# Shaping a nanobody against the ParE toxin

A surface that mixes oily and charged side chains sets a binder an awkward problem: how to shield the hydrocarbon from water without burying a charge that has no partner. This mostly helical site on ParE, the toxin of the type II parDE toxin-antitoxin system from Cyclonatronum, is such a surface. Phenylalanine, methionine and leucine share it with glutamate, aspartate and a short strand.

Target sequence: MRVTFQPAAQKEMFESVAYYEQKDHGLGSKFLYEIDSTLSLISAYPESGTLLNAYARRVLLKGFPFGVVYRIYNNQIVILAIMHLRRKPNYWVKRS

Starting nanobody: EVQLVESGGGLVQAGGSLRLSCAASGFTSELIIMTWYRQAPGKEREWVAAIFFNGITSYADSVKGRFTISRDNSKNTVYLQMNSLKPEDTAVYYCNVRVMGRDGRLGSYWGQGTQVTVSS

Modelled complex:
């Protein structure tokens, strides 16, 4: 199933990659690797994520305090947020 | 189709310098990370240096202070300037680029590698 990013989710991912690389060399690359692995899981098993509301699901990243928030729309997976788990739970709900 | 070509490898004496290039073609994607890796015979591939979309750079401890990664946006090319080379730097050097396409899909592309040999 095809995966696409909302612009705000893309920005969150890019900023998080840069943040982790500034903490330790190679950590940004590892963060992106875990994102890619999680997207592959979602693409293969779109309904495996925990429901957050009537339409959105979440899968947690391995080894990072982040979740991939997504929905299924028109036979596509739309990434709504690359969400740090300490943020307000519903800040992304207007992204659709 | 995205293609990466490394160049600039060769034989150099210890203490010498080389400049590697990684030229990208065939994509209209947004660059996230461009990374240099190296692999010596019988060893696992080792991360060396990276440059990010916002210009931030990062280096492995073993090369920090001797290697510099840079990007020429006009040529879609990333460079690795290698100074004060040591025999331990002998390896095949690969570039990897991580990109996001216009359709929002992530991509990862590798070059064929360029040999660097540092003699004592």
């Amino acid at each position: 199933m095809r995966v696409t990013f909302q612009p705000a989710a893309q920005k969150e991912m890019f900023e998080s990659v840069a943040y982790y690389e500034q903490k330790d060399h190679g950590l940004g690359s590892k963060f992106l690797y875990e994102i890619d692995s999680t997207l592959s899981l979602i693409s293969a098993y779109p309904e495996s994520g925990t429901l957050l509301n009537a339409y959105a699901r979440r899968v947690l990243l391995k080894g990072f305090p982040f979740g991939v928030v997504y929905r299924i729309y028109n036979n596509q997976i739309v990434i709504l947020a690359i969400m740090h788990l300490r943020r307000k739970p519903n800040y992304w709900v207007k992204r659709s | 189709e995205v293609q990466l070509v490394e160049s600039g490898g060769g034989l150099v004496q210890a203490g010498g310098s080389l400049r590697l290039s990684c030229a990208a073609s065939g994509f209209t994607s947004e660059l996230i990370i461009m990374t240099w890796y190296r692999q010596a015979p019988g060893k696992e591939r080792e991360w060396v240096a990276a440059i990010f979309f916002n210009g931030i750079t990062s280096y492995a401890d073993s090369v920090k202070g001797r290697f510099t990664i840079s990007r020429d946006n006009s040529k879609n090319t990333v460079y690795l300037q290698m100074n004060s080379l040591k025999p331990e730097d002998t390896a095949v050097y690969y570039c990897n680029v991580r990109v996001m396409g216009r359709d929002g899909r992530l991509g990862s592309y590798w070059g064929q590698g360029t040999q660097v040999t540092v003699s004592s």

Every structure and binding outcome here is computed rather than measured. Residues are numbered sequentially along each chain, without an antibody numbering scheme. Each step mutates the working design, the best nanobody so far, whose binding loops are called CDR1, CDR2 and CDR3.

## 1. E30->Q/Y59->T

Predicted affinity with E30->Q/Y59->T is essentially unaltered, so neither mutation is kept. In CDR1, glutamine hydrogen-bonds to target Q10 and rests against target F14 just as glutamate does, suggesting that the negative charge is dispensable. In CDR2, threonine gives up only a glancing contact with target H25.

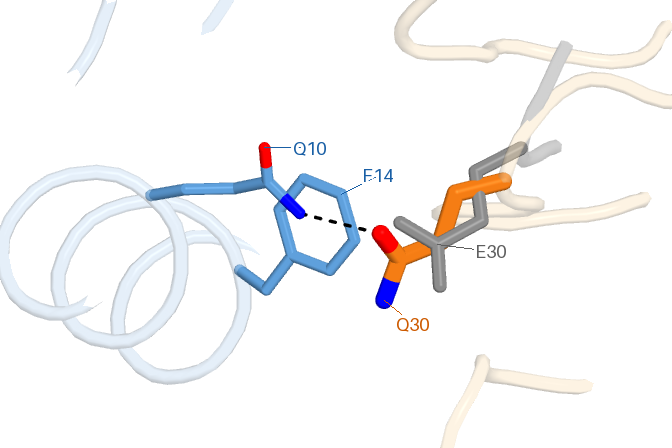
E30->Q beside target Q10 and F14, with the old side chain gray, the new one orange and target residues blue. Each close-up shows one of several predicted models, with close polar atoms joined by dashes; the text goes by what most predictions agree on, which may be fewer bonds.

## 2. I56->R/M100->I

After I56->R/M100->I, computed affinity is higher, and both join the working design. In CDR2, arginine turns a simple contact with target Q22 into a hydrogen bond. In CDR3, isoleucine retains methionine's contacts with target F5, Q10 and F14 and adds M13. Either the polar pairing or the branched hydrocarbon could be responsible.

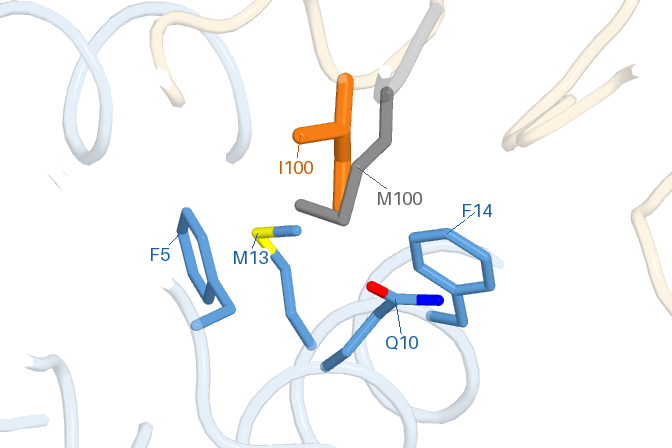
M100->I among target F5, Q10, M13 and F14.

## 3. I33->R/F53->Y

There is reason to expect that I33->R/F53->Y makes binding far weaker, and the pair is dropped. Beforehand, I33 in CDR1 lies against target E21, and F53 in CDR2 against target F14 and E15. The variant cannot be placed reliably on the toxin, so its contacts offer no explanation.

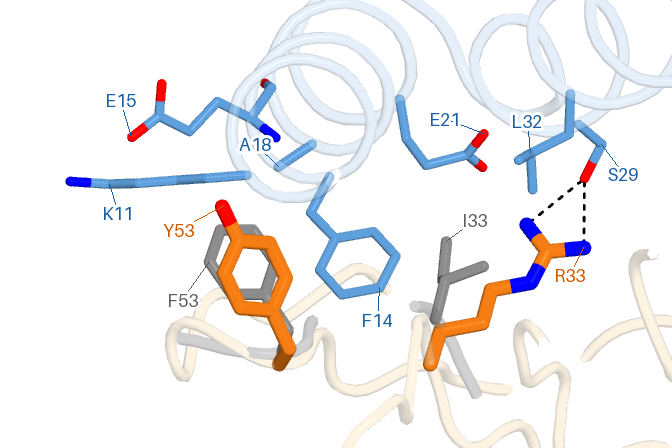
I33->R/F53->Y with target K11, F14, E15, A18, E21, S29 and L32.

## 4. D103->G/G104->N

Predicted affinity with D103->G/G104->N is severely compromised, so the working design stands. In that design's CDR3, D103 forms a backbone-to-backbone hydrogen bond with target V3, while G104 grazes target V3, F5 and L39. The variant's placement is uncertain. Relocating a glycine changes where a loop can bend, which may disturb its approach to the strand.

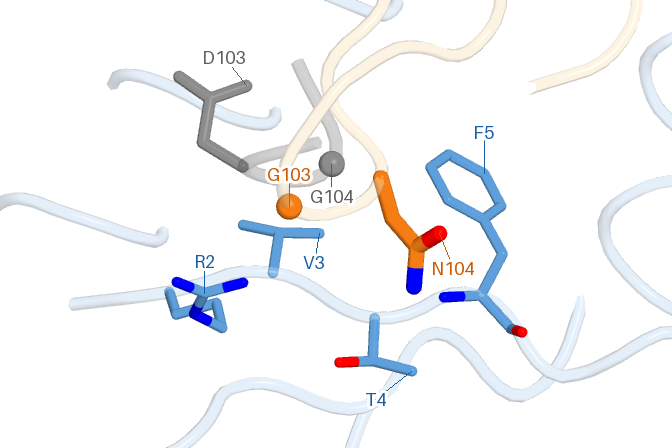
D103->G/G104->N laid onto the earlier design's pose, beside target R2, V3, T4 and F5.

## 5. F52->L

After F52->L, modelled affinity is much higher, and the mutation is kept. This CDR2 position still meets target A18 and E21 but lets go of Q22. Binder I33 trades target E21 for V17, G28 and S29, while framework W47 loses its hydrogen bond to target E21. The smaller leucine plausibly lets the nanobody settle against the helices better than a rigid ring does.

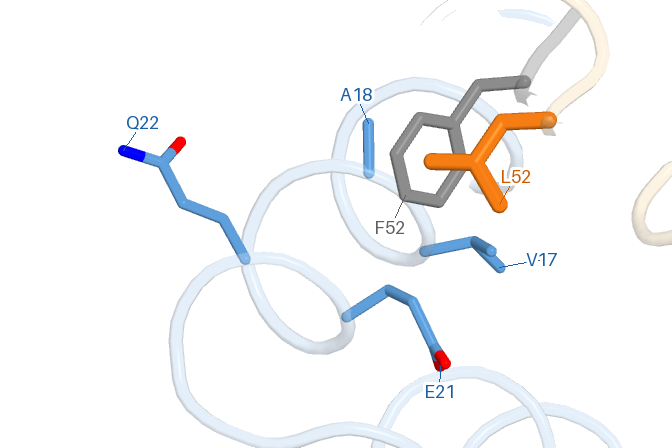
F52->L beside target V17, A18, E21 and Q22.

## 6. E30->R/I33->S

E30->R/I33->S is expected to make binding far weaker and is discarded. Binder position 30 keeps its contact with target F14. However, where I33 meets target V17, G28, S29 and L32, serine only brushes L32, and the nanobody shifts. Lost hydrophobic bulk is a plausible cause, though the two CDR1 mutations are not tested separately.

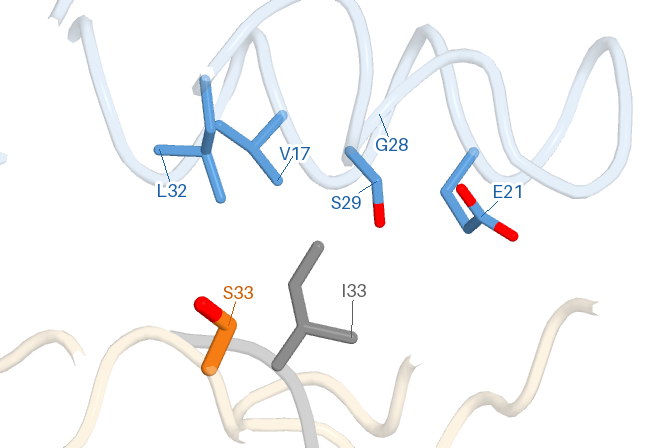
I33->S with target V17, E21, G28, S29 and L32.

## 7. I33->L/F53->L

Computed affinity with I33->L/F53->L is compromised, and neither is retained. Binder L33 keeps target S29 and picks up E21, but loses V17, G28 and L32. Binder L53 holds target F14 while losing A18. Both positions remain hydrophobic, so the cost probably comes from shape or size.

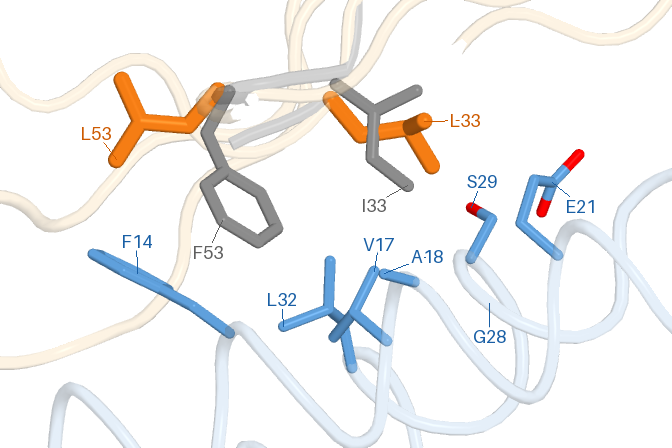
I33->L/F53->L with target F14, V17, A18, E21, G28, S29 and L32.

## 8. I32->E

After I32->E, predicted affinity is much lower, so isoleucine stays. This CDR1 side chain nestles against target F14, V17 and L32, all nonpolar. The variant has no dependable bound arrangement, but a carboxylate in that spot would presumably shed water without finding a polar partner.

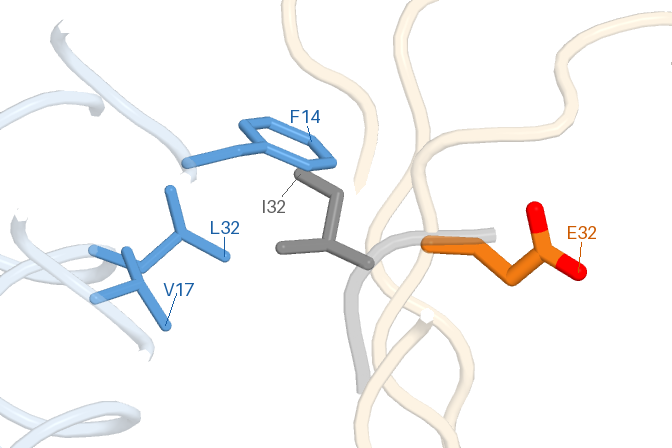
I32->E beside target F14, V17 and L32.

## 9. L52->I/F53->Y

L52->I/F53->Y is expected to leave binding about the same, and the working design is unchanged. Binder I52 keeps target A18 but loses E21. Binder Y53 preserves the ring's contacts with target F14 and A18 and adds a hydrogen bond to the F14 backbone. Meanwhile, binder R56 loses its bond to target Q22, so gains and losses may cancel.

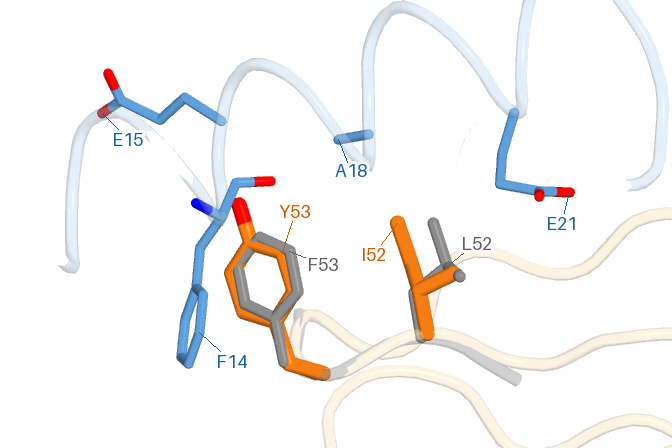
L52->I/F53->Y with target F14, E15, A18 and E21.

## 10. I100->G/G104->N

Modelled affinity with I100->G/G104->N suffers badly, and both are set aside. Binder I100 covers target Q10, M13 and F14, whereas glycine offers only a backbone hydrogen bond to Q10. Binder N104 leans on target V3, but neighboring D103 loses its backbone bond to that residue. An uncovered hydrophobic patch, a distorted CDR3 or both could explain the drop.

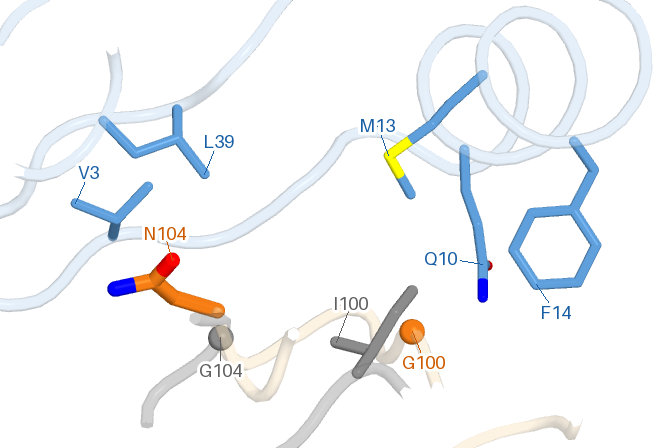
I100->G/G104->N with target V3, Q10, M13, F14 and L39.

## 11. D103->Y/L106->E

After D103->Y/L106->E, computed affinity is far lower, and the pair is rejected. In CDR3, L106 reaches target F5, M13, L32, I35 and D36, while glutamate contacts Y33 instead. A negative charge probably fits poorly in a greasy patch bordered by aspartate. Binder position 103 also loses its backbone bond to target V3 and merely skims R2, which may contribute.

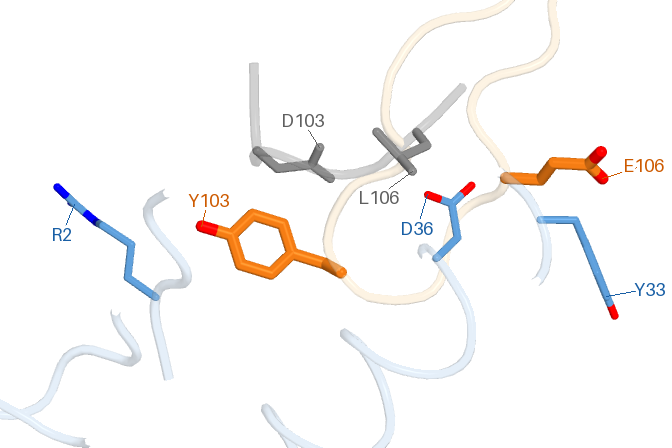
D103->Y/L106->E near target R2, Y33 and D36, with the old binder laid onto the new pose.

## 12. E30->M/L106->V

There is reason to expect much weaker binding from E30->M/L106->V, so neither is adopted. Binder M30 still touches target F14. Binder V106 retains target L32 and D36 but no longer reaches F5, M13 or I35. Valine may simply be too short, although an effect of the methionine cannot be excluded.

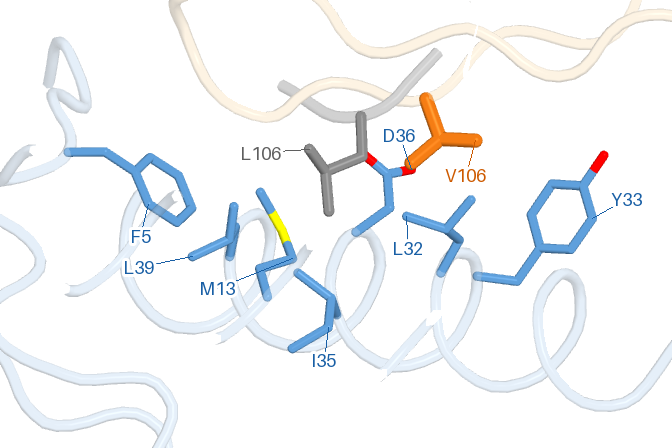
L106->V with target F5, M13, L32, Y33, I35, D36 and L39.

## 13. L52->I/L106->G

Predicted affinity with L52->I/L106->G is heavily compromised, and the working design stands. Binder I52 preserves the contacts with target A18 and E21. Glycine at 106 leaves only a faint touch on target D36, and binder I100 loses target Q10 and F14. Because I52 is tolerated in step 9, albeit with another partner, the missing CDR3 leucine is the likelier cause.

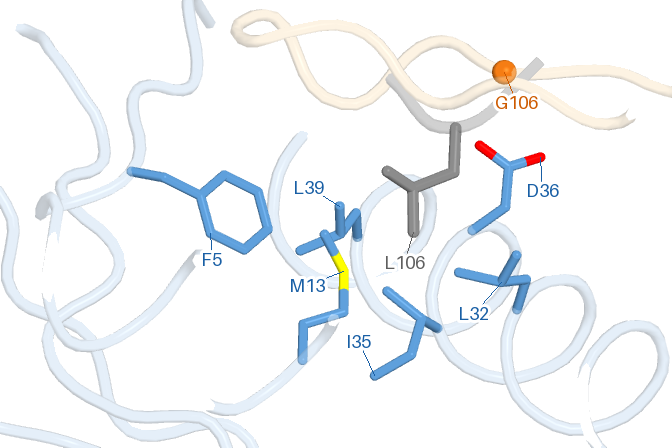
L106->G with target F5, M13, L32, I35, D36 and L39.

## 14. E30->R/L31->I

After E30->R/L31->I, modelled affinity is higher, and both are carried forward. Little changes locally: binder R30 stays against target F14, which I31 now grazes where L31 has no stable contact. Farther away, binder W47 and S58 gain hydrogen bonds to target S29 and E21, respectively, while binder I33 loses target V17, G28 and S29. The benefit may come from this wider adjustment. Arginine's success here also hints that serine is the problem in step 6.

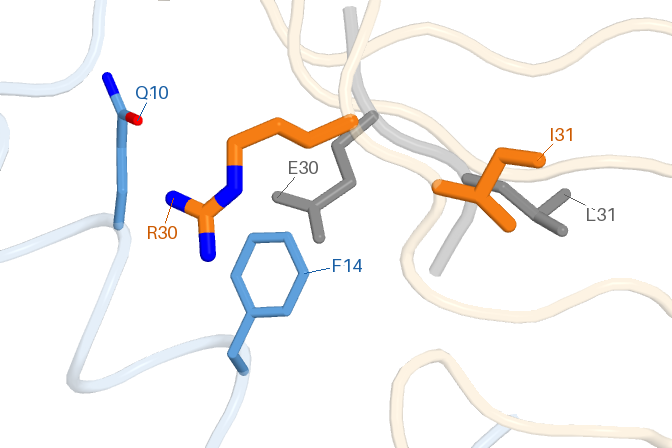
E30->R/L31->I beside target Q10 and F14.

## 15. L52->F/I100->M

L52->F/I100->M is expected to weaken binding greatly, so this return to two starting residues is dropped. Their own contacts do not explain it: binder F52 still meets target A18 and E21, and M100 adds target M13 to F5, Q10 and F14. Elsewhere, binder W47 loses target G26 and its bond to S29, and binder F53 loses target A18. Crowding by the ring at 52 would agree with step 5, but methionine may share the blame.

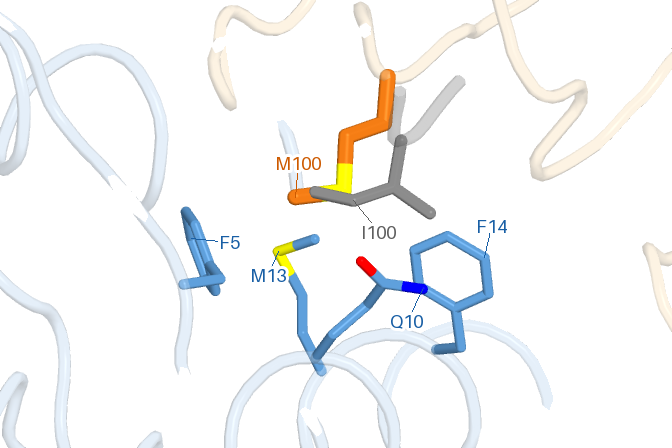
I100->M among target F5, Q10, M13 and F14.

## 16. G101->T/S108->N

Predicted affinity with G101->T/S108->N is improved, and both enter the working design. Neither original CDR3 residue contacts the toxin steadily, and of the replacements only N108 brushes it, at target D36. Binder L106 gains target L32 and binder I33 gains target E21, while binder I100 loses target F5. Direct contacts explain little, so the effect may run through loop shape.

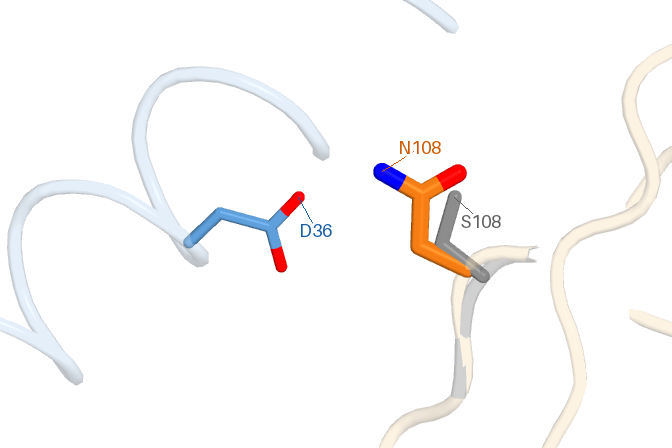
S108->N near target D36.

## The resulting design

The design from step 16 is the best overall, with far better predicted binding than the start. It carries E30->R/L31->I/F52->L/I56->R/M100->I/G101->T/S108->N, and its interface is modelled with confidence.

Final sequence: EVQLVESGGGLVQAGGSLRLSCAASGFTSRIIIMTWYRQAPGKEREWVAAILFNGRTSYADSVKGRFTISRDNSKNTVYLQMNSLKPEDTAVYYCNVRVITRDGRLGNYWGQGTQVTVSS

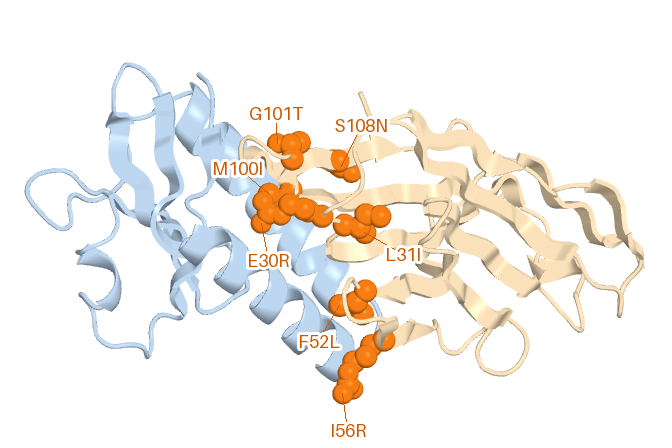
The final complex, with the target pale blue, the binder pale orange and side chains that differ from the start as orange spheres.

## What this target wants from a binder

The predictions favor a hydrophobic center built from well-fitted side chains. Binder I32 covers target F14, V17 and L32; binder I100 covers target Q10, M13 and F14; and binder L106 reaches target F5, M13 and L32. Near target A18, the clearest preference is for leucine over phenylalanine at binder position 52, while an aromatic ring appears to suit 53 and isoleucine suits 33.

Around that center, the favored design supplies polar partners. Binder R30, W47 and S58 hydrogen-bond to target Q10, S29 and E21, respectively. Binder R98 and D103 form salt bridges with target D36 and R2, and the backbone of binder G104 pairs with that of target F5. None of these bonds is tested in isolation.

The predictions argue directly against a negative charge at binder position 32. With less certainty, since the mutations come in pairs, they also discourage shortening or charging L106, removing the side chain at 100, and replacing I33, D103 or G104.